Target, an mRNA interferase from Verrucomicrobiota: MNPSVITKINSFEVWLADFGFIGKIRPVLILSIPQENDARNLVVVLPLTSQIRGLRGEVNIGKPKWLPKQSAVNIQGIASIDANKLVRKMGKLTDSQITNIKEKLCEYLSL

Starting binder, a nanobody (VHH): EVQLAESGGGLVEPGGSLRLSCAASGRTSRITFLGWGRQAPGKQRELVATIVRRKYIEYVDSVKGRFTISRDNAKNTVYLQMNSLKPEDTAVYYCNAQGRLGRLFIEESWGQGTQVTVSS

Here is the predicted structure of the unmutated complex.
Amino acid sequence: MNPSVITKINSFEVWLADFGFIGKIRPVLILSIPQENDARNLVVVLPLTSQIRGLRGEVNIGKPKWLPKQSAVNIQGIASIDANKLVRKMGKLTDSQITNIKEKLCEYLSL
Amino acid sequence: EVQLAESGGGLVEPGGSLRLSCAASGRTSRITFLGWGRQAPGKQRELVATIVRRKYIEYVDSVKGRFTISRDNAKNTVYLQMNSLKPEDTAVYYCNAQGRLGRLFIEESWGQGTQVTVSS
């Protein structure tokens, strides 16, 4: 008996995604997932990058165990994608990292 | 639900080769991730070779250049060609599939496993 494992997609998790407009599979941070009465059925994401420049629009997240390289969240890369582009869960950020990302995102978007 | 059936395991000498097969059946149209994992005695199961969306192939470093994952789209079958086998490759090898279950869920399935033993 080999029961399957069911995993729900949640906000502020990092997932491997087919981020199609760049032609690559890459990690993304989920910002929001669609709810029942939303206007569209899209997931809003921030891609991760290992090409860290230390400039405005990046949030360094270090090298958690579930990532192969030192990484940052790329706020400038904010995008919406179809939920079917999400492939597998990689991990989850700490609460302090999430708080920092929320602050930097608001600053970047002038909110 | 997806059913996975592995075959092709066995006993082989160091330096030898084996080809594993995994047939997928059931709700296979929603599969977006196929792979092979292995579990050696006393160790955690690890994915060693994967195909994402029929496009993106990745291997762990310990098998790069020796193992080749491939897929026959018409047969819903994934293969693992294992060459230059080492005693460290001894493990139960499991087929893995991940696919859509509704809008915001991923269902992961594993097969029953096939034993690969590399010994002199």
């Amino acid at each position: 008996m080999n029961p399957s494992v069911i995993t729900k997609i949640n906000s502020f998790e990092v997932w491997l995604a087919d981020f199609g407009f760049i032609g690559k599979i890459r990690p993304v941070l989920i910002l929001s997932i669609p709810q029942e009465n939303d206007a569209r059925n899209l997931v809003v994401v921030l891609p991760l990058t290992s090409q860290i420049r230390g400039l405005r629009g990046e949030v360094n997240i270090g090298k958690p165990k579930w990532l192969p390289k030192q990484s940052a969240v790329n706020i400038q890369g904010i995008a919406s994608i179809d939920a079917n582009k999400l492939v597998r869960k990689m991990g989850k950020l700490t609460d302090s990292q999430i708080t920092n990302i929320k602050e930097k995102l608001c600053e970047y978007l002038s909110l | 639900e997806v059913q996975l059936a592995e075959s092709g395991g066995g006993l082989v000498e160091p330096g030898g080769s084996l080809r594993l097969s995994c047939a997928a059946s059931g709700r296979t149209s929603r599969i977006t991730f196929l792979g092979w994992g292995r579990q050696a005695p006393g160790k955690q199961r690890e994915l060693v070779a994967t195909i994402v969306r029929r496009k993106y192939i990745e291997y762990v470093d310990s098998v790069k250049g020796r193992f080749t994952i491939s897929r026959d789209n018409a047969k819903n079958t994934v293969y693992l060609q294992m060459n230059s086998l080492k005693p460290e490759d001894t493990a139960v090898y499991y087929c893995n599939a991940q696919g859509r279950l509704g809008r915001l869920f991923i269902e992961e399935s594993w097969g029953q496993g096939t034993q690969v033993t590399v010994s002199s």

The site comprises the target's N-terminal strand and a neighboring surface that includes Trp15, Ile25 and the stretch from Ala83 to Arg88. The binder's CDR3 runs alongside that strand, with residues 104, 106 and 108 forming main-chain hydrogen bonds to target Ile9, Thr7 and Val5, respectively. In CDR1, Phe33 rests on target Val87 and Arg88, while CDR2 reaches target Asp18, Gly23, Ile25 and Asn84. Residues are numbered sequentially along each chain, not by an antibody scheme.

All complexes described here are computer models, and the binding outcomes are predicted from them rather than measured. Each mutant is built on, and compared with, the best design so far, termed the incumbent.

Tyrosine in place of Lys55, in CDR2, leaves predicted binding essentially unchanged. The lysine has no consistent partner, whereas the ring lies against target Gly23 and Ile25. However, binder Tyr56 shifts from target Gly23 toward Leu16, and binder Arg53 loses its hydrogen bond to the backbone of target Asn84. The new packing may simply offset what is displaced. The starting design remains the incumbent.

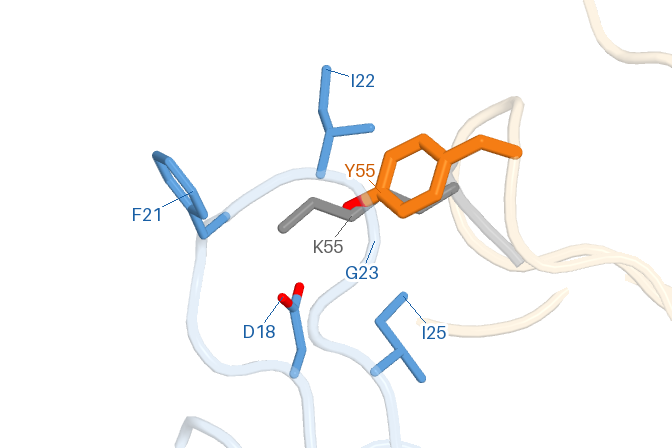
Tyrosine (orange) in place of Lys55 (gray, from the old binder overlaid on the new pose), with target residues including Gly23 and Ile25 in blue. Only one of the repeated predictions is pictured each time, with dashes for its possible hydrogen bonds; the text counts only contacts that most of the models share.

Tryptophan in place of Gln98, in CDR3, is predicted to strengthen binding. The glutamine only grazes target Val87 and Arg88, but the indole packs against target Trp15, Arg88 and Lys89. A broad aromatic ring plausibly suits this surface because it can contact both another ring and the long aliphatic portions of basic side chains. This mutant becomes the incumbent.

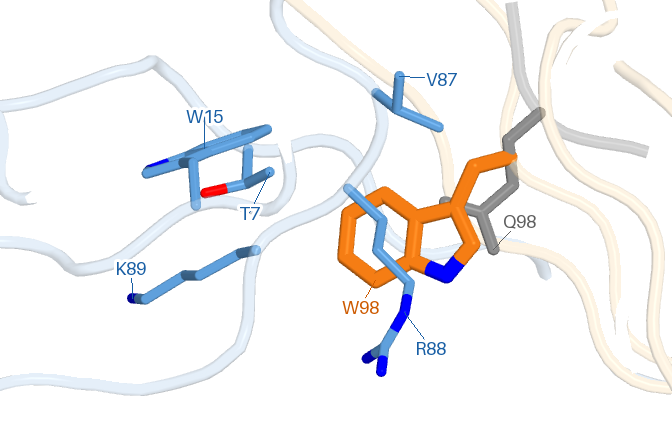
Tryptophan in place of Gln98, shown with target Trp15, Val87, Arg88 and Lys89.

With tyrosine in place of Phe105, also in CDR3, the prediction hardly moves. Phenylalanine lies across Ile6 and Lys8 of the target strand, and tyrosine retains only the Lys8 contact. The added hydroxyl finds no hydrogen-bond partner on the target, and the mutation is not kept.

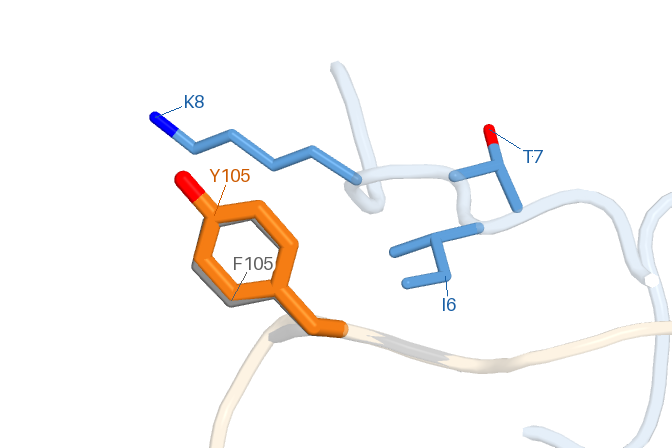
Tyrosine in place of Phe105, beside target Ile6, Thr7 and Lys8.

Valine in place of Glu107, further along CDR3, yields neither a predicted gain nor a loss. Valine preserves the packing on target Ser4 and Ile6 but cannot reproduce the glutamate's hydrogen bond to Ser4. Binder Ser109 now bonds to that serine, and binder Thr32 to the backbone of target Val87, possibly in compensation. The incumbent keeps Glu107.

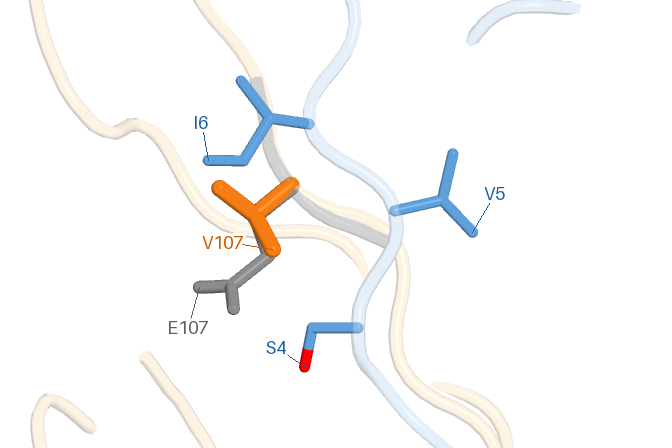
Valine in place of Glu107, with target Ser4, Val5 and Ile6.

Histidine in place of Phe105 is predicted to bind about as well as the incumbent. The imidazole covers target Ile6 and Lys8 just as the phenyl ring does. Together with the tyrosine result, this suggests that the position accepts rings of differing polarity. Phe105 stays.

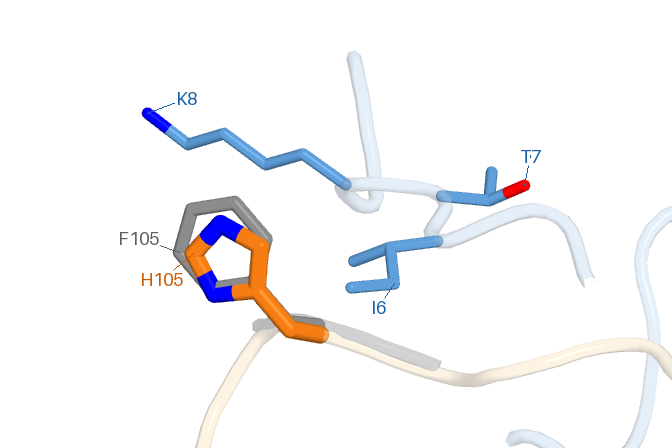
Histidine in place of Phe105, next to target Ile6 and Lys8.

Methionine in place of Leu104, in CDR3, has no appreciable effect on predicted binding. Leucine packs on target Lys8 and Pro34; methionine keeps Pro34 and exchanges Lys8 for Ile9 and Ile33. The main-chain hydrogen bond to target Ile9 persists. Either hydrophobic side chain appears adequate for this largely nonpolar patch, and leucine is retained.

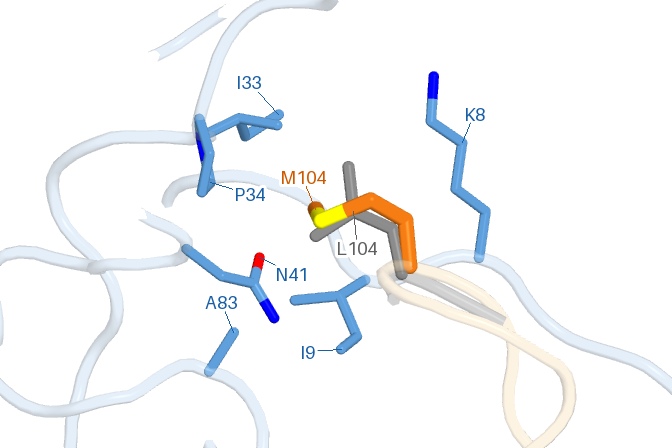
Methionine in place of Leu104, among target Lys8, Ile9, Ile33 and Pro34.

Histidine in place of Arg103, the preceding CDR3 residue, is neutral in the prediction. Both side chains contact target Pro34 and Asn41, and histidine also hydrogen-bonds to Asn41. Elsewhere, binder Thr32 bonds to and packs on target Val87, while binder Arg53 loses its bond to the backbone of target Asn84. The arginine's charge seems dispensable, but the mutation offers no advantage and is set aside.

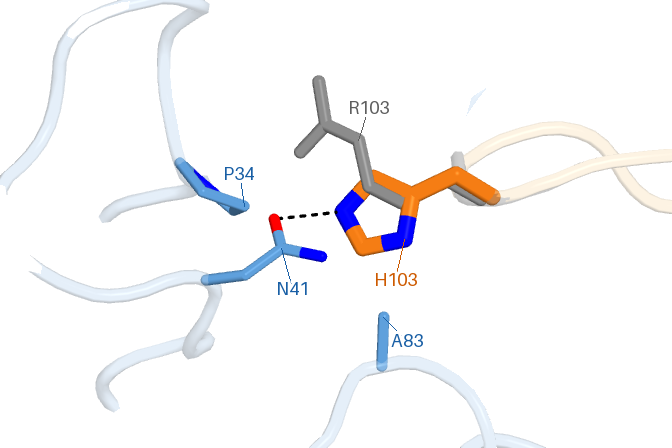
Histidine in place of Arg103, with target Pro34, Asn41 and Ala83.

Serine in place of Tyr56, in CDR2, makes little difference to predicted binding. In the incumbent, the tyrosine touches target Asp18, Lys24 and Ile25, of which serine reaches only Ile25. Binder Lys55 meanwhile forms a salt bridge with target Asp18. Either that ion pair compensates or the ring contributes little to begin with. The incumbent stands.

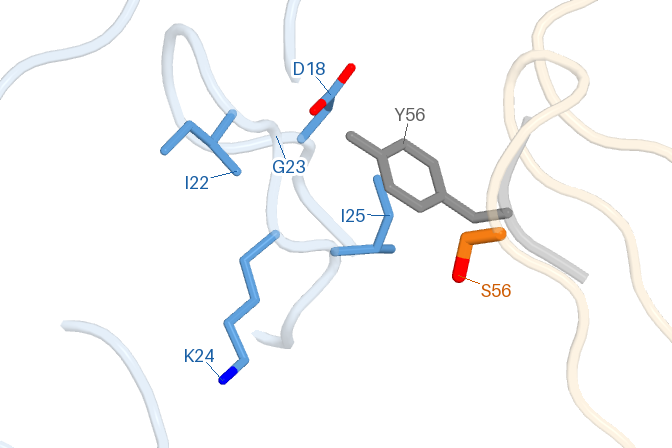
Serine in place of Tyr56, near target Asp18, Lys24 and Ile25.

Alanine in place of Glu107 produces a predicted gain. The methyl group keeps the contact with target Ile6 and relinquishes Ser4, which hydrogen-bonds to binder Ser109 instead. Binder Thr32 also packs on target Val87 and bonds to its backbone. Both new hydrogen bonds appear with valine too, without benefit, so they do not explain the gain alone. A smaller side chain may let CDR3 settle more comfortably against the strand. Ala107 joins Trp98 in the incumbent.

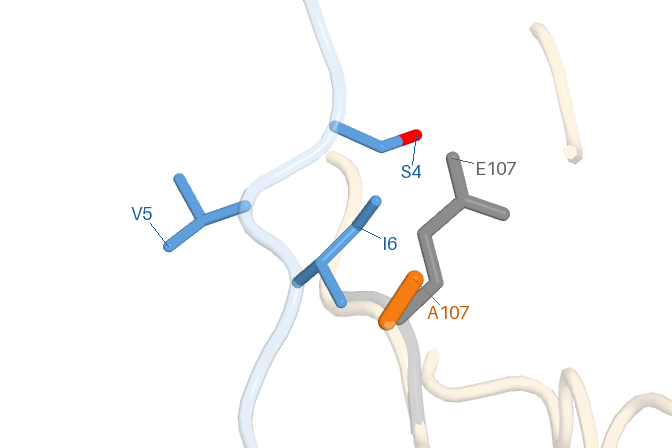
Alanine in place of Glu107, facing target Ser4, Val5 and Ile6.

Phenylalanine in place of Tyr56 leaves the prediction where it was. The tyrosine in the current incumbent packs on target Ile25, and phenylalanine touches both Ile25 and Gly23. Neither the hydroxyl nor the additional contact appears to matter much, consistent with the tolerance of serine. The mutation is not carried forward.

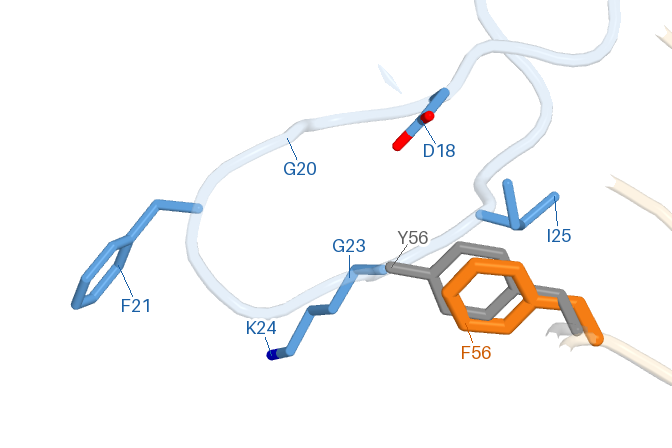
Phenylalanine in place of Tyr56, with target Gly23, Lys24 and Ile25.

Serine in place of Ala107 is predicted to bind much as the incumbent does. Both residues rest on target Ile6, and the hydroxyl adds no hydrogen bond to the target. Because serine matches alanine, whereas valine only matches glutamate, small size seems more important here than hydrophobicity. Alanine remains.

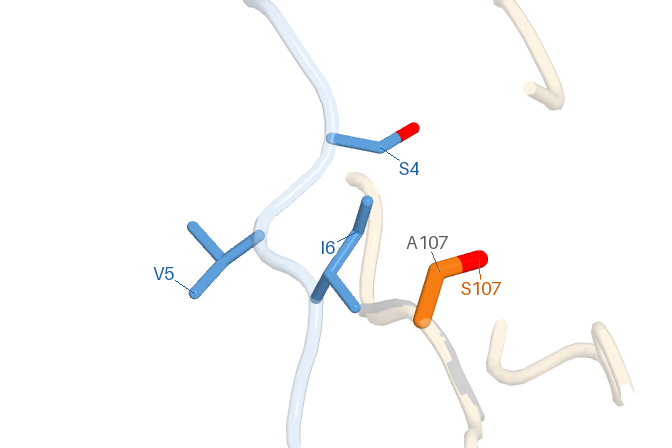
Serine in place of Ala107, alongside target Ser4, Val5 and Ile6.

For phenylalanine in place of Ile106, in CDR3, the outcome is a predicted gain. The main-chain hydrogen bond to target Thr7 is preserved. Isoleucine packs only on target Trp15, whereas the ring also reaches Ile9, Leu86 and Val87. Binder Trp98 regains a contact with target Trp15 that the incumbent's model lacks, although binder Ala107 comes away from target Ile6. The larger side chain probably fills a hydrophobic recess that isoleucine leaves partly empty. The incumbent now carries Trp98, Phe106 and Ala107.

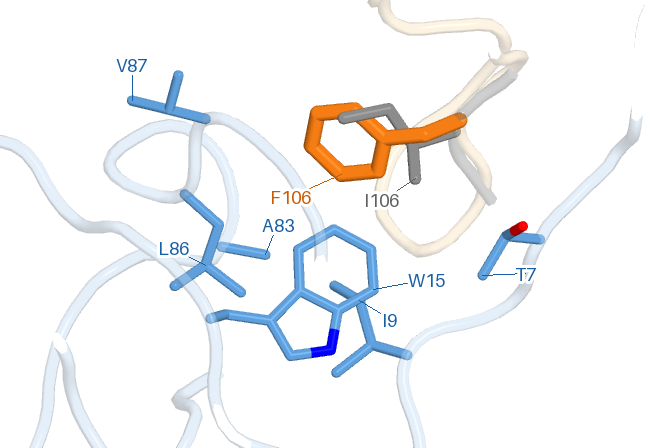
Phenylalanine in place of Ile106, amid target Ile9, Trp15, Leu86 and Val87.

On this background, tyrosine in place of Phe105 again leaves predicted binding level. Each ring packs on target Lys8 alone, and binder Phe33 loses a contact with target Leu16 at no evident cost. The hydroxyl still has no partner on the target, and phenylalanine is kept.

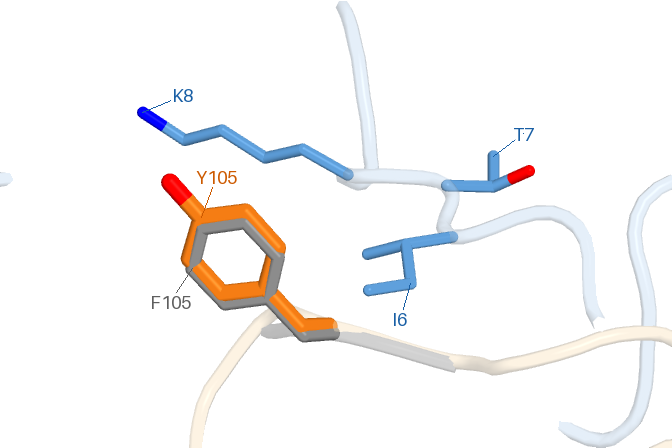
Tyrosine in place of Phe105 in the Phe106 background, with target Ile6, Thr7 and Lys8.

Methionine in place of Thr32, in CDR1, is predicted to weaken binding. Threonine packs on target Val87 and hydrogen-bonds to its backbone, while methionine barely reaches that residue. The likely explanation is that a short side chain with a hydroxyl can satisfy a backbone polar group at close range, which a long thioether does poorly. Thr32 is retained.

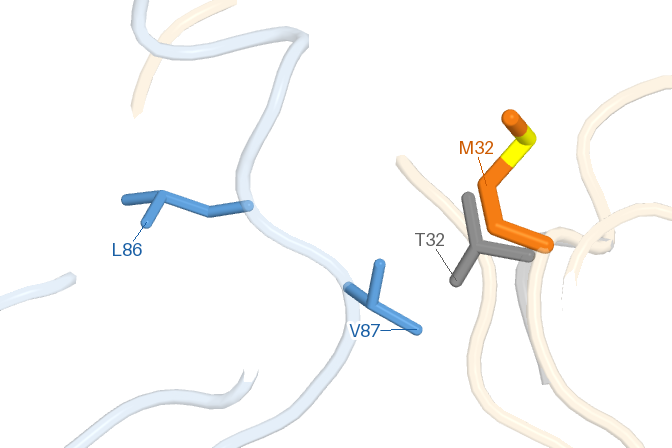
Methionine in place of Thr32, beside target Leu86 and Val87.

Asparagine in place of Ser109, near the end of CDR3, brings no clear predicted change. The amide maintains the hydrogen bond to target Ser4 and adds packing there. Binder Glu1 also bonds to that serine, and binder Tyr56 slips off target Gly23. Either small polar residue appears to serve, so the incumbent is unaltered.

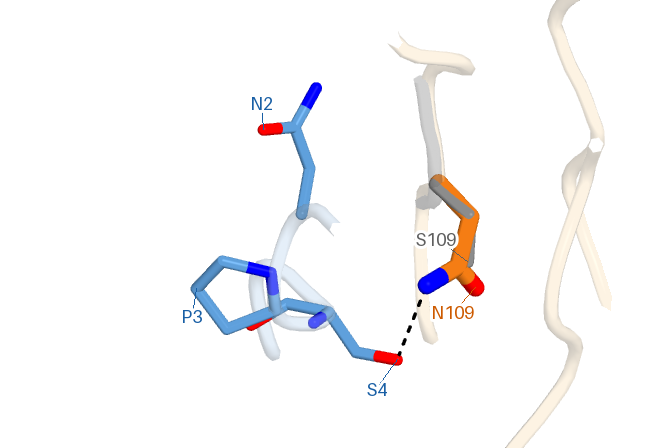
Asparagine in place of Ser109, with target Asn2, Pro3 and Ser4.

Glutamate in place of Trp98 results in a large predicted loss. The glutamate packs on target Arg88 and forms a salt bridge with it, but the indole's contacts with target Trp15 and Lys89 disappear. Arg88 also acquires a hydrogen bond from binder Asn96 and a salt bridge from binder Glu108. Elsewhere, binder Arg53 meets target Asp18 and binder Phe33 leaves target Leu16. The new polar interactions apparently cannot replace the aromatic packing, perhaps because charged groups are costly to desolvate. Trp98 stays in the incumbent.

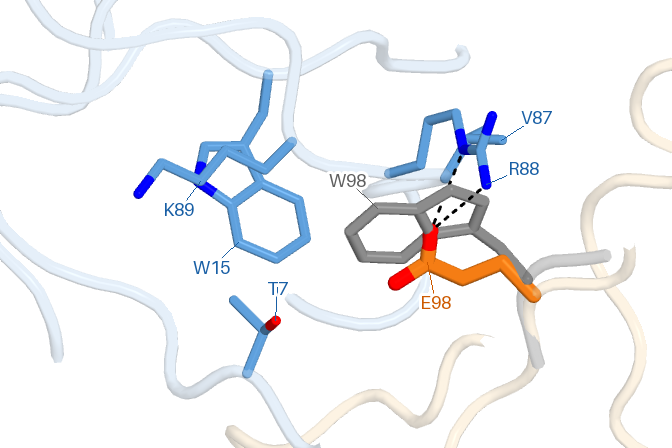
Glutamate in place of Trp98, shown with target Trp15, Arg88 and Lys89.

Histidine in place of Tyr56 is predicted to neither strengthen nor weaken binding. Tyrosine packs on target Gly23 and Ile25, and histidine on Ile25 only. Every residue tested at this position keeps the Ile25 contact, and the surrounding contacts seem to count for little. The mutation is not adopted.

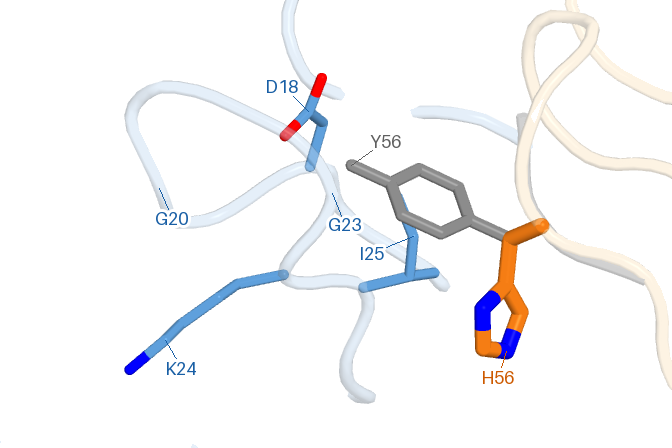
Histidine in place of Tyr56, near target Gly23, Lys24 and Ile25.

The best design overall carries tryptophan in place of Gln98, phenylalanine in place of Ile106 and alanine in place of Glu107. It shows a large predicted gain over the starting binder, and its interface is modeled with confidence.

Final binder: EVQLAESGGGLVEPGGSLRLSCAASGRTSRITFLGWGRQAPGKQRELVATIVRRKYIEYVDSVKGRFTISRDNAKNTVYLQMNSLKPEDTAVYYCNAWGRLGRLFFAESWGQGTQVTVSS

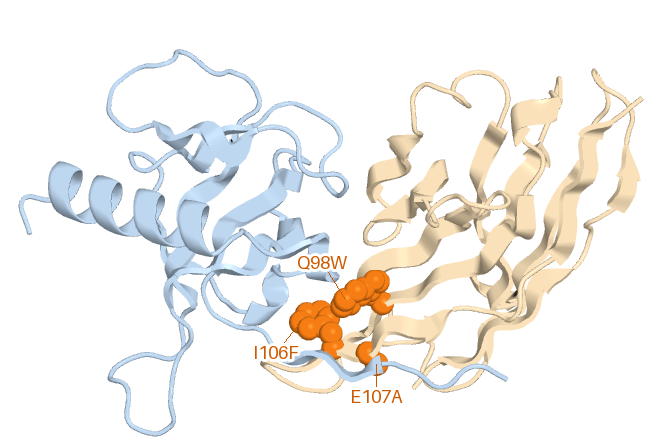
The whole final complex, with the target in pale blue, the binder in pale orange and the side chains that differ from the start as orange spheres.

The predictions favor a binder that pairs its CDR3 main chain with target Val5, Thr7 and Ile9 and places aromatic side chains around target Trp15. Position 98 is best served by tryptophan, spanning target Trp15, Arg88 and Lys89, and position 106 by phenylalanine, set among target Ile9, Trp15, Leu86 and Val87. Position 107 favors a small residue, alanine or serine, and position 32 a threonine that can hydrogen-bond to the backbone of target Val87. Binder Phe33, Val52 and Arg53 also contact the target in the final model, but their side-chain preferences are untested.

Other positions are more permissive in the models. Rings of varied polarity suit 105, leucine or methionine suits 104, and serine or asparagine suits 109, while the mutations tried at 55, 56 and 103 make little difference. The predictions argue against glutamate or valine at 107, against methionine at 32 and, most strongly, against trading the aromatic packing at 98 for a salt bridge to target Arg88.